Mutating an antibody Fv against a probable zinc-binding domain-containing protein

Target sequence: MSTGGHSVSYQDKTIKCRDCGQDFVFSASEQQFFAEKGFTNEPKRCPTCRRAKRDSTSSAQGNQRTW

Starting Fv: VH: EVKLEESGAELVRPGASVTLSCAASGYDFTYYGIHWVKQPPVGGLEWIGTLYLLDGRLAYNQNFKGRATLTADKSSSTAYMELRSLTSEDSAVYYCTRSEGPGPYPGDDDVMAYWGQGTSVTVSS VL: DIQMTQSPSSLSASLGGKVTITCQSSQDVSFDLGWYQHKPGKGPRLLIHYTDELAPDIPSRFSGSGSGRDYSFSISNLEPEDTATYYCLQDRRYPFTFGAGTKLELK

Here is the predicted structure of the unmutated complex.
């Protein structure tokens, strides 16, 4: 069984961001990259919300609001 | 199969430091975060910090900031936690755990999906 | 920090029965809430993530629900191996925080 070894492009897929509810695109090229790397999970958050969650705190340059 | 193999039990004196290791296999180490969690003998679980290997970002629980240092060696797929200035309150089992979310998107999913077996640290005089 | 108030702290239940454990967060965690089983001598085991999504190979007798600040976890058709401590964890905001745990004992 092929594990997605095709280099043929996928079709763009619209996903609803679990944080903000806005649609974002999981592009054909992103899907191909995930398949090539064996990543089985799809993104759950749009790029903006993903970045916001990562930037909410850090030990070295952390956001003081996260306490 | 994702596996996290933690280093063996440590017996150390107060004031010393210890470095715990977490050897990862079965996945691309550089695309995921590694969390560290403390389980004291009494009480519940406490998150210590996370190292995100893709971009090198660190997040620390304030309770451990300044005493814990999280690092990794990408060539050996091994994460490390150094704890300094140990007291009896640091006697605990320490776990490493890997995120579940899509590897290339830090911040997408911090679920603690895969866990090591734990390393027991005992601090005694 | 987001405090997780987990209830009850302990309970006893009969084989074949059902138990429900709750967690209330001090702030909205927007479904970023997981449930973990912890047995002595082993690492914790992920049962449920994102409020109600079963982890791989976890039987459907484990379930979760909730939203906002109020989350529930249930185990139905209790088996002897369900004796363990159960934790909720929010992974919405740093620092990630666990509930204090619920120790489940089967009679």
């Amino acid at each position: 069984m092929s594990t997605g070894g095709h280099s043929v492009s996928y079709q763009d897929k619209t996903i609803k961001c679990r944080d903000c509810g806005q649609d974002f695109v999981f592009s054909a090229s992103e899907q191909q990259f995930f398949a090539e790397k064996g990543f089985t999970n799809e993104p759950k958050r749009c790029p903006t919300c993903r970045r916001a969650k990562r930037d909410s705190t850090s030990s070295a340059q952390g956001n003081q609001r996260t306490w | 199969e994702v596996k996290l193999e933690e280093s063996g039990a440590e017996l150390v004196r107060p004031g010393a430091s210890v470095t715990l290791s977490c050897a990862a296999s079965g996945y691309d180490f550089t695309y995921y975060g590694i969390h560290w969690v403390k389980q004291p003998p009494v009480g519940g679980l406490e998150w210590i910090g996370t190292l995100y290997l893709l971009d090198g970002r660190l997040a620390y629980n304030q309770n451990f900031k300044g005493r814990a240092t999280l690092t990794a060696d990408k060539s050996s797929s091994t994460a490390y936690m150094e704890l300094r200035s140990l007291t009896s309150e640091d006697s605990a089992v320490y776990y490493c755990t890997r995120s579940e979310g899509p590897g290339p998107y830090p911040g997408d999913d911090d679920v603690m999906a895969y866990w090591g077996q734990g390393t027991s640290v005992t601090v005694s005089s | 920090d987001i405090q997780m108030t987990q209830s009850p702290s302990s309970l006893s239940a009969s084989l074949g029965g059902k138990v429900t454990i709750t967690c209330q967060s001090s702030q909205d965690v927007s479904f970023d809430l997981g449930w973990y089983q912890h047995k002595p001598g082993k690492g914790p085991r992920l049962l449920i993530h994102y409020t109600d999504e079963l982890a791989p190979d976890i039987p459907s007798r484990f379930s979760g629900s909730g939203s906002g600040r109020d989350y529930s976890f249930s185990i139905s058709n209790l088996e002897p191996e369900d004796t363990a401590t159960y934790y909720c964890l929010q992974d919405r905001r740093y620092p990630f925080t666990f509930g204090a745990g619920t120790k489940l004992e089967l009679k």

The site on this probable zinc-binding domain-containing protein combined an aromatic patch (F33, F34, F39), the N41 to R45 loop, a basic helical face (R50, K53, R54), the R18/D19 pair and the tail from T57 onward. CDR-H3 made much of the starting interface. Every structure and binding outcome here was computed, with no affinity measurements behind it. Numbering runs sequentially along each chain; binder residues carry a VH or VL label, and unlabelled residues are the target's. Each candidate was made from and compared with the baseline, the best design up to that point.

1. The first candidate combined S to H at position 30 and Y to T at position 94, both in VL, and predicted affinity increased. VL S30 had lacked a steady partner, whereas histidine lay against D19 and hydrogen-bonded to its backbone. VL T94 kept the tyrosine's contact with T57. The new CDR-L1 contact may have helped, but the binder also repositioned and neither mutation was tested alone. Both entered the baseline.

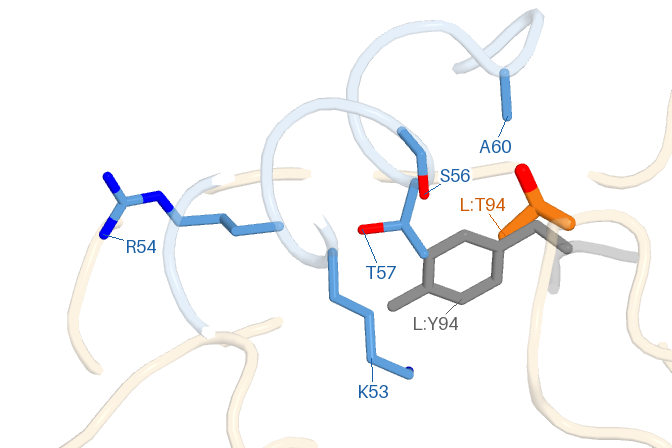
Y to T at VL position 94 near K53, R54 and T57, with the old side chain in gray, the new one in orange and target residues in blue. In every panel, a dashed line is a polar contact in that particular model; a bond that most other predictions lack is treated as absent in the text.

2. R to Y at position 57 of VH was predicted to be harmless, without any gain. The arginine had rested against R54 and hydrogen-bonded to T57 and S58; tyrosine touched R54 and S58 and kept the bond to T57. Removing a positive charge beside R54 might have helped, but VL H30 also lost D19. The baseline stood.

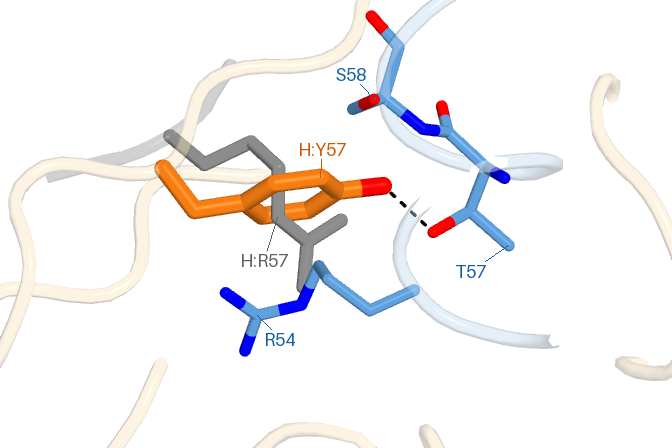
R to Y at VH position 57, with R54, T57 and S58.

3. Two VH mutations, Y to F at position 32 and L to I at position 58, left predicted affinity about the same. VH F32 met F39 as the tyrosine had, suggesting that the hydroxyl added little. The isoleucine gave up the leucine's contact with R65 in the tail. Neither was kept.

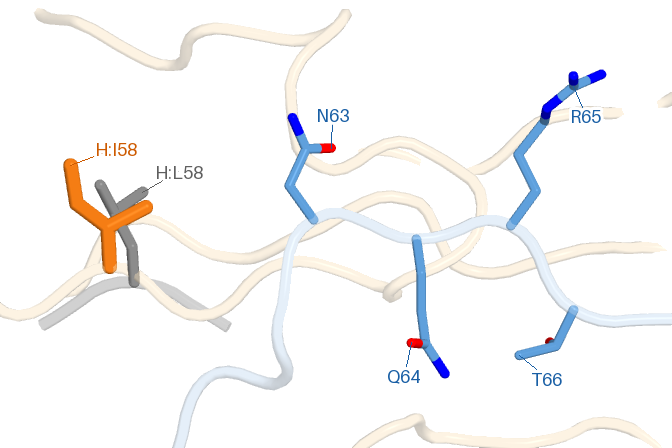
L to I at VH position 58, beside N63 to T66.

4. Y to W at position 105 and D to E at position 108, both in VH, made little difference to predicted binding and were dropped. VH Y105 had hydrogen-bonded to E30 and nestled against F34, P43 and R50. VH D108 had bonded to the K44 and R45 backbone and formed a salt bridge with R50. Both replacements touched only R50, so the contacts did not explain this tolerance, though glutamate preserved the negative charge.

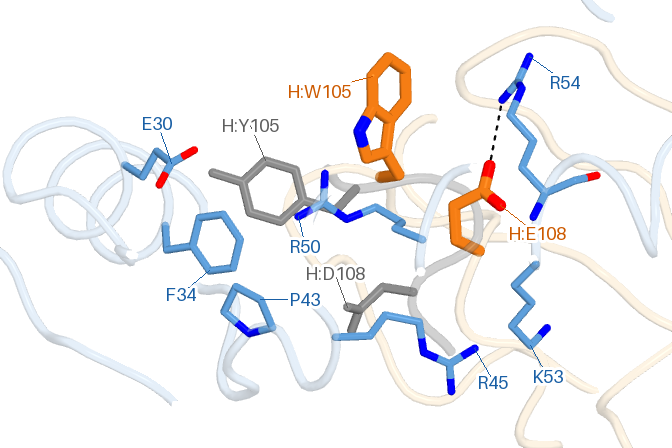
Y to W at VH position 105 and D to E at VH position 108, with E30, F34, P43, R45 and R50.

5. On its own, Y to F at position 105 of VH was predicted to be neutral. Without the hydroxyl, the E30 hydrogen bond disappeared, and the ring left F34 and P43 to graze R50 and R54. Those tyrosine contacts were apparently dispensable in this baseline, which stayed unchanged.

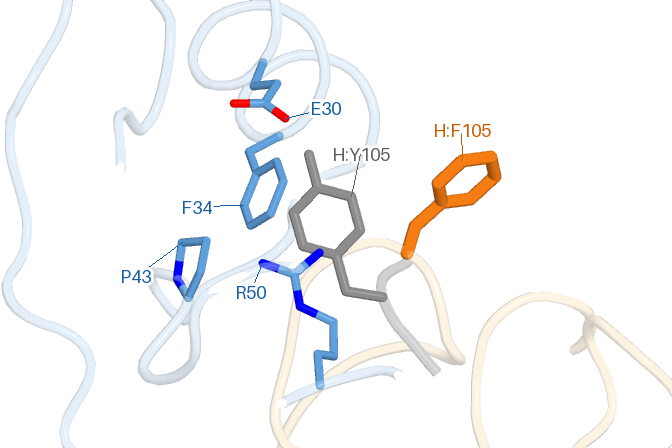
Y to F at VH position 105, with E30, F34, P43 and R50.

6. D to Y at position 109 of VH, with Y to Q at position 50 of VL, increased predicted affinity greatly. The aspartate had only brushed R45 in the baseline, while tyrosine spread along N41 to K44 and hydrogen-bonded to the E42 backbone. VL Q50 replaced the old ring's contacts at R18 with side-chain and backbone hydrogen bonds, and also reached K44. VH D108 gained a salt bridge with R45. Fuller coverage of this loop plausibly drove the gain, though the mutations shared the credit. Both were carried forward.

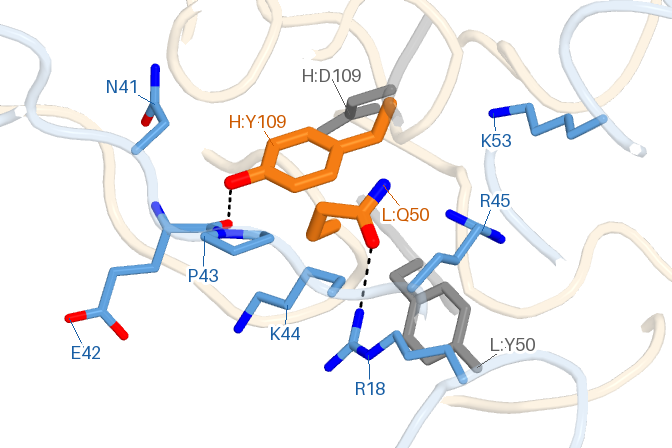
D to Y at VH position 109 and Y to Q at VL position 50, with R18 and N41 to R45.

7. P to L at position 102 of VH and T to K at position 94 of VL were predicted to impair binding severely. The proline had fitted against N41, E42 and P43; leucine traded E42 for F34, and VH E100 lost its bond to N41. Lysine forfeited the threonine's hydrogen bond to the T57 backbone and only skimmed the tail. A looser CDR-H3 or an extra positive charge near a basic target could have been responsible. Both were discarded.

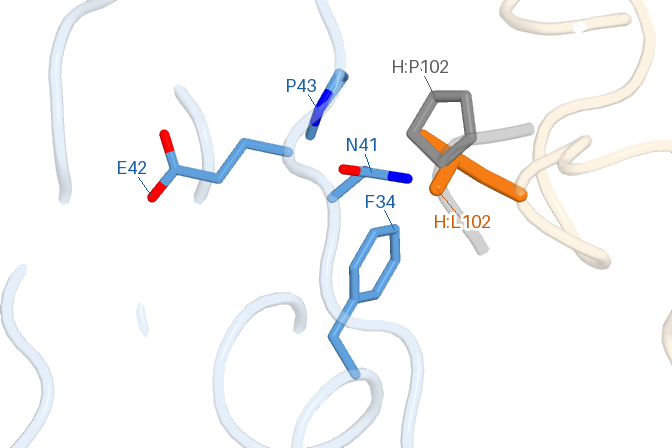
P to L at VH position 102, with F34 and N41 to P43.

8. With G to A at position 56 and Y to L at position 105 in VH, predicted affinity held roughly steady. VH A56 made a main-chain hydrogen bond with G62, where glycine had only brushed the tail. VH L105 lost the bond to E30 but still met F34, P43 and R50, so an aromatic ring did not appear essential. The baseline was retained.

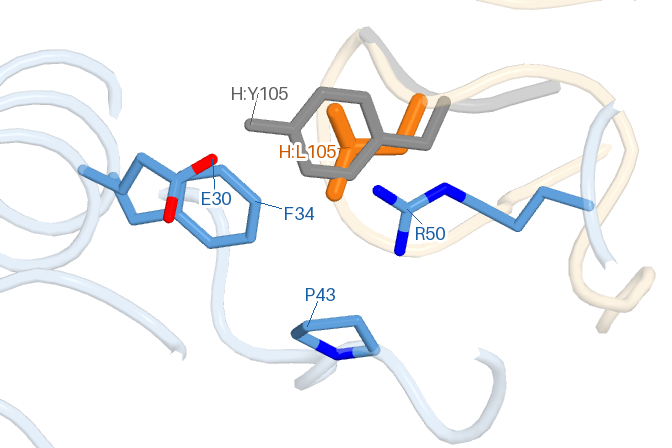
Y to L at VH position 105, with E30, F34, P43 and R50.

9. Y to F at position 31 of VH had no appreciable effect on predicted binding and was not adopted. Either ring lay against F39, consistent with a hydrophobic contact that had no need of the hydroxyl.

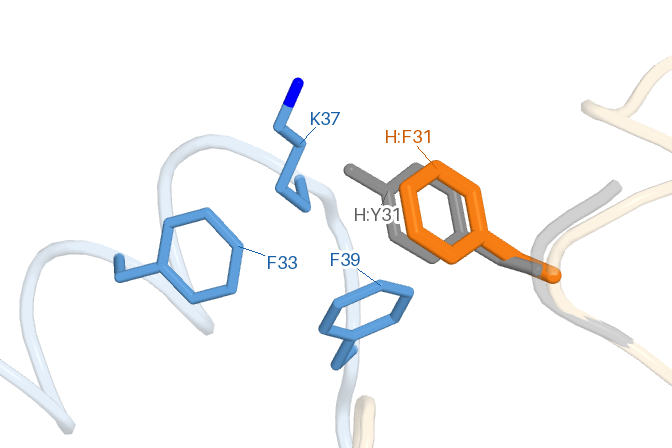
Y to F at VH position 31, near F33, K37 and F39.

10. D to L at position 32 of VL was predicted to be very harmful. The aspartate had formed salt bridges with R45 and K53; leucine touched both but could balance neither charge. VH D108 also lost its R50 salt bridge and its backbone bonds to R45 and K53. New polar contacts from CDR-L2 did not compensate, and the aspartate stayed.

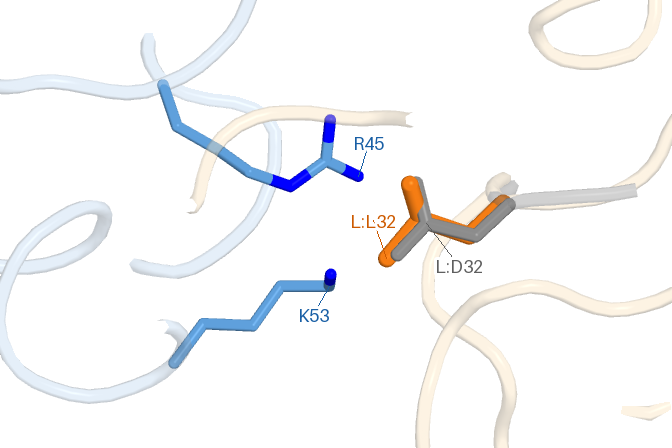
D to L at VL position 32, with R45 and K53.

11. Predicted affinity decreased with D to S at position 32 of VL, though less steeply than with leucine. Serine hydrogen-bonded to R45 in place of the salt bridges to R45 and K53. Taken together, the two variants suggested that polarity offered a partial substitute, but that this spot preferred a negative charge. The baseline stood.

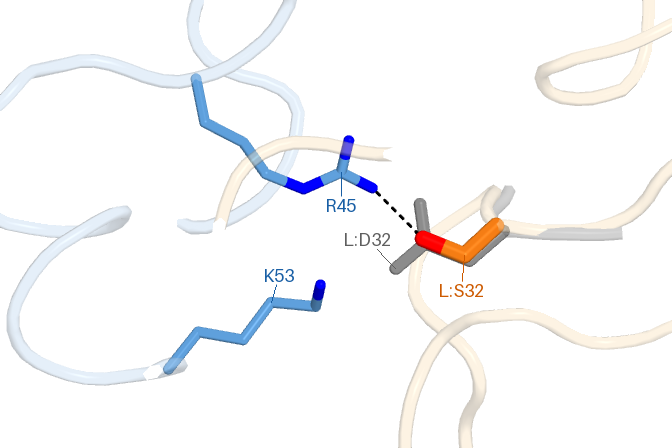
D to S at VL position 32, with R45 and K53.

12. L to I at position 58 of VH, paired with R to K at position 93 of VL, left predicted binding essentially unchanged. Isoleucine touched G62, whereas leucine had no steady partner in this baseline, and lysine lost the arginine's faint contact with T57. Further VH contacts with R65, T66 and W67 brought no evident benefit. Neither mutation was kept.

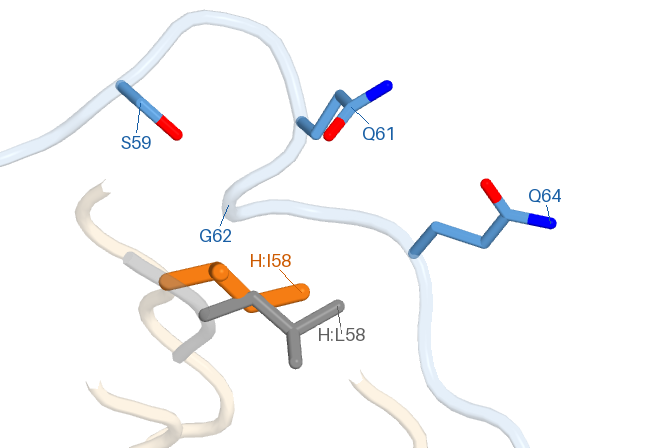
L to I at VH position 58, with S59, Q61, G62 and Q64.

13. A to H at position 59 and D to W at position 108, both in VH, sharply decreased predicted affinity. Histidine turned a glancing contact into a bond to the T57 backbone and touched S58. Tryptophan lay against R50 and R54, bonding to the R50 backbone, but abandoned the aspartate's salt bridges and its hold on P43 to R45. The binder moved, and VH P102 came off the loop. Since glutamate had been tolerated earlier, lost charge or added bulk at VH position 108 was a likely cause, though not isolated. The pair was rejected.

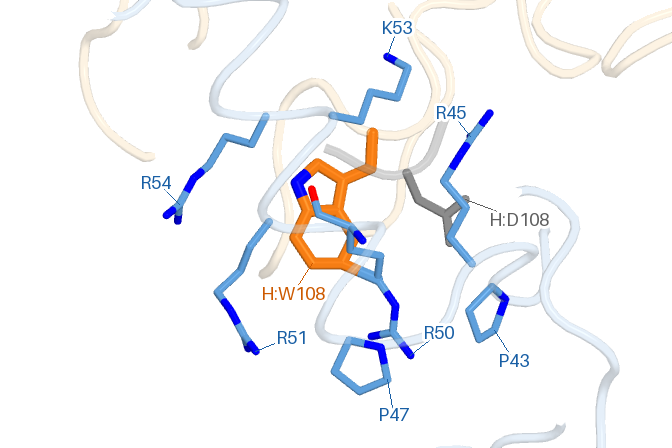
D to W at VH position 108, with P43, R45, R50, K53 and R54.

14. G to H at position 56 of VH plus Q to E at position 50 of VL was predicted to impair binding. Histidine reached W67 and hydrogen-bonded to it, while glutamate formed salt bridges with R18 and R45 and kept the K44 contact. However, VH Y109 lost its packing against E42 and P43, and VL H30 its bond to D19. Those losses may have outweighed the new charge pairs. Neither mutation went forward.

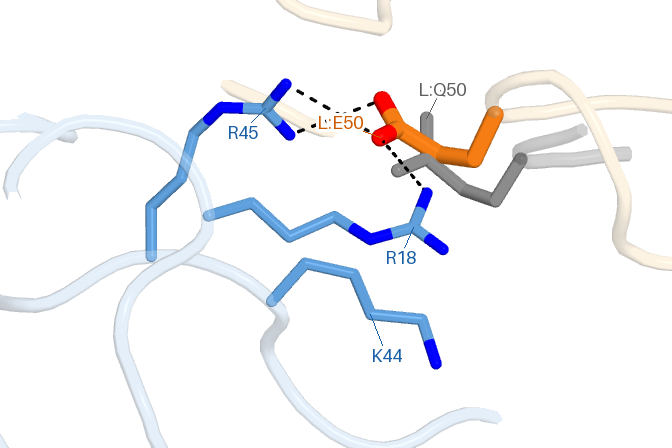
Q to E at VL position 50, with R18, K44 and R45.

15. G to H at position 107 of VH was predicted to be helpful. Glycine had scarcely reached R50, K53 and R54, whereas the histidine ring settled against R54, probably filling vacant space beside the helix. VH R57 also gained a salt bridge with the target's D55 and contacts with S58 and S59, while VL Q50 lost its backbone bond to R18. This became the baseline.

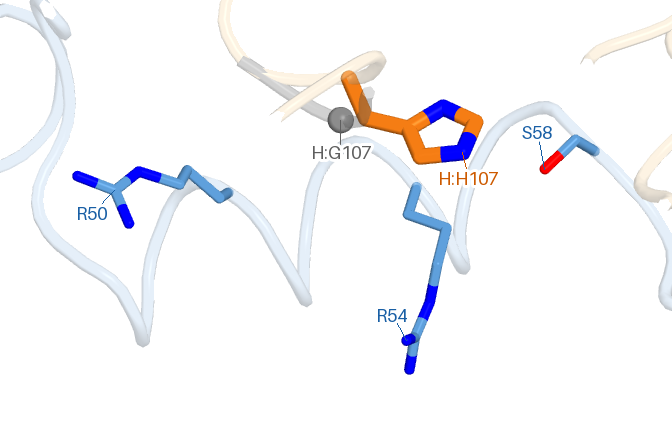
G to H at VH position 107, with R50, R54 and S58.

16. In VH, L to I at position 58 with Y to E at position 109 caused a large decrease in predicted affinity. Isoleucine kept the backbone bond to S59 and the G62 contact, losing only Q61. Glutamate formed a salt bridge with K44 but released E42 and P43, as did VH P102. Because the isoleucine had appeared in neutral candidates before, losing the tyrosine's broad contact was the likelier cause. Both were dropped.

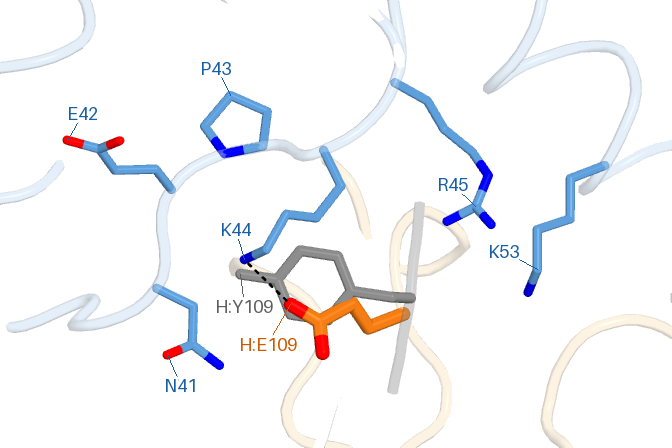
Y to E at VH position 109, with N41 to R45 and K53.

17. Y to M at position 105 of VH was predicted to be strongly harmful. Methionine touched F33 instead of E30, F34, P43 and R50. Phenylalanine had shed similar contacts without penalty, so these losses alone did not explain the result; the flexible side chain or the newer baseline may have mattered. The tyrosine remained.

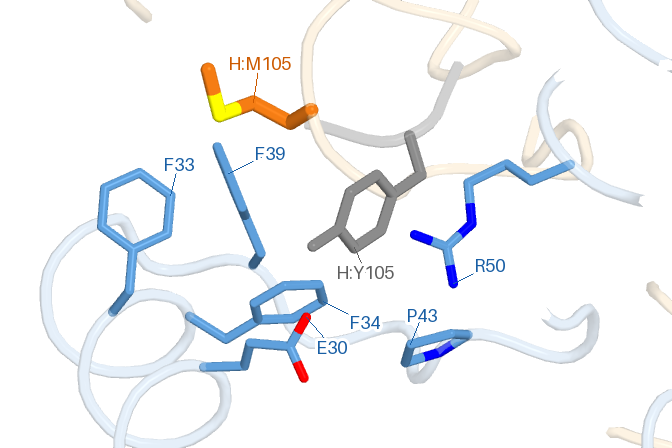
Y to M at VH position 105, with E30, F33, F34, P43 and R50.

18. L to F at position 51 and L to T at position 58, both in VH, left predicted affinity about level. VH F51 lost the leucine's slight contact with G62. VH T58 gave up Q61 and G62 but kept the main-chain bond to S59, which needs no particular side chain. The baseline was unchanged.

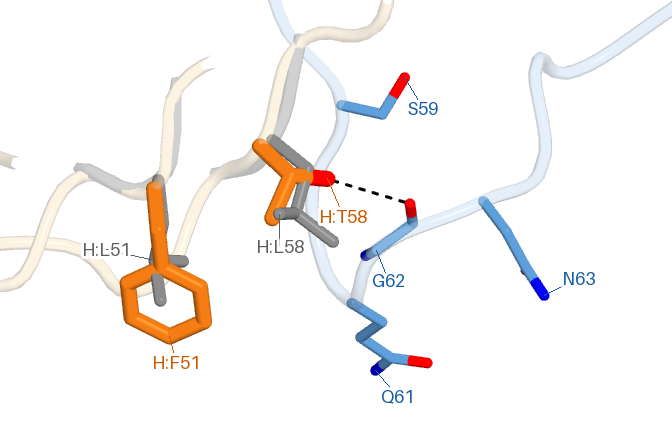
L to F at VH position 51 and L to T at VH position 58, with S59 and Q61 to N63.

The best design was candidate 15, carrying VH H107 and Y109 and VL H30, Q50 and T94. Its modelled interface was confident, and its predicted binding was far better than the starting design's.

Final Fv: VH: EVKLEESGAELVRPGASVTLSCAASGYDFTYYGIHWVKQPPVGGLEWIGTLYLLDGRLAYNQNFKGRATLTADKSSSTAYMELRSLTSEDSAVYYCTRSEGPGPYPHDYDVMAYWGQGTSVTVSS VL: DIQMTQSPSSLSASLGGKVTITCQSSQDVHFDLGWYQHKPGKGPRLLIHQTDELAPDIPSRFSGSGSGRDYSFSISNLEPEDTATYYCLQDRRTPFTFGAGTKLELK

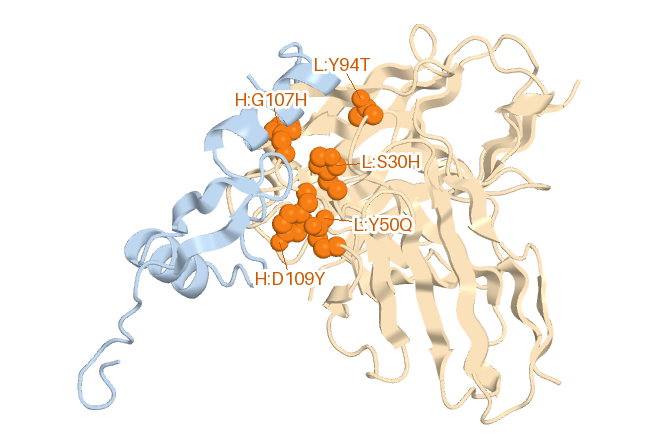
The final complex, with the target in pale blue, the binder in pale orange and the side chains that differ from the start as orange spheres.

Overall, the predictions favored negative charge at the basic center of the site: aspartate at VL position 32 for R45 and K53, and an acidic residue at VH position 108 near R45 and R50. They favored broad coverage of the N41 to K44 loop by VH Y109 and P102, and a histidine at VH position 107 against R54. VL H30 at D19, Q50 at R18 and T94 at T57 supplied polar contacts, although each arrived in a pair of mutations.

VH position 105 accepted aromatic residues or leucine on earlier baselines, but not methionine on the last. Swaps between tyrosine and phenylalanine near F39 mattered little, as did most CDR-H2 changes along the tail. The predictions argued against removing the central acidic residues, against combining VH L102 with VL K94, and against adding salt bridges at the expense of the close fit along E42 and P43.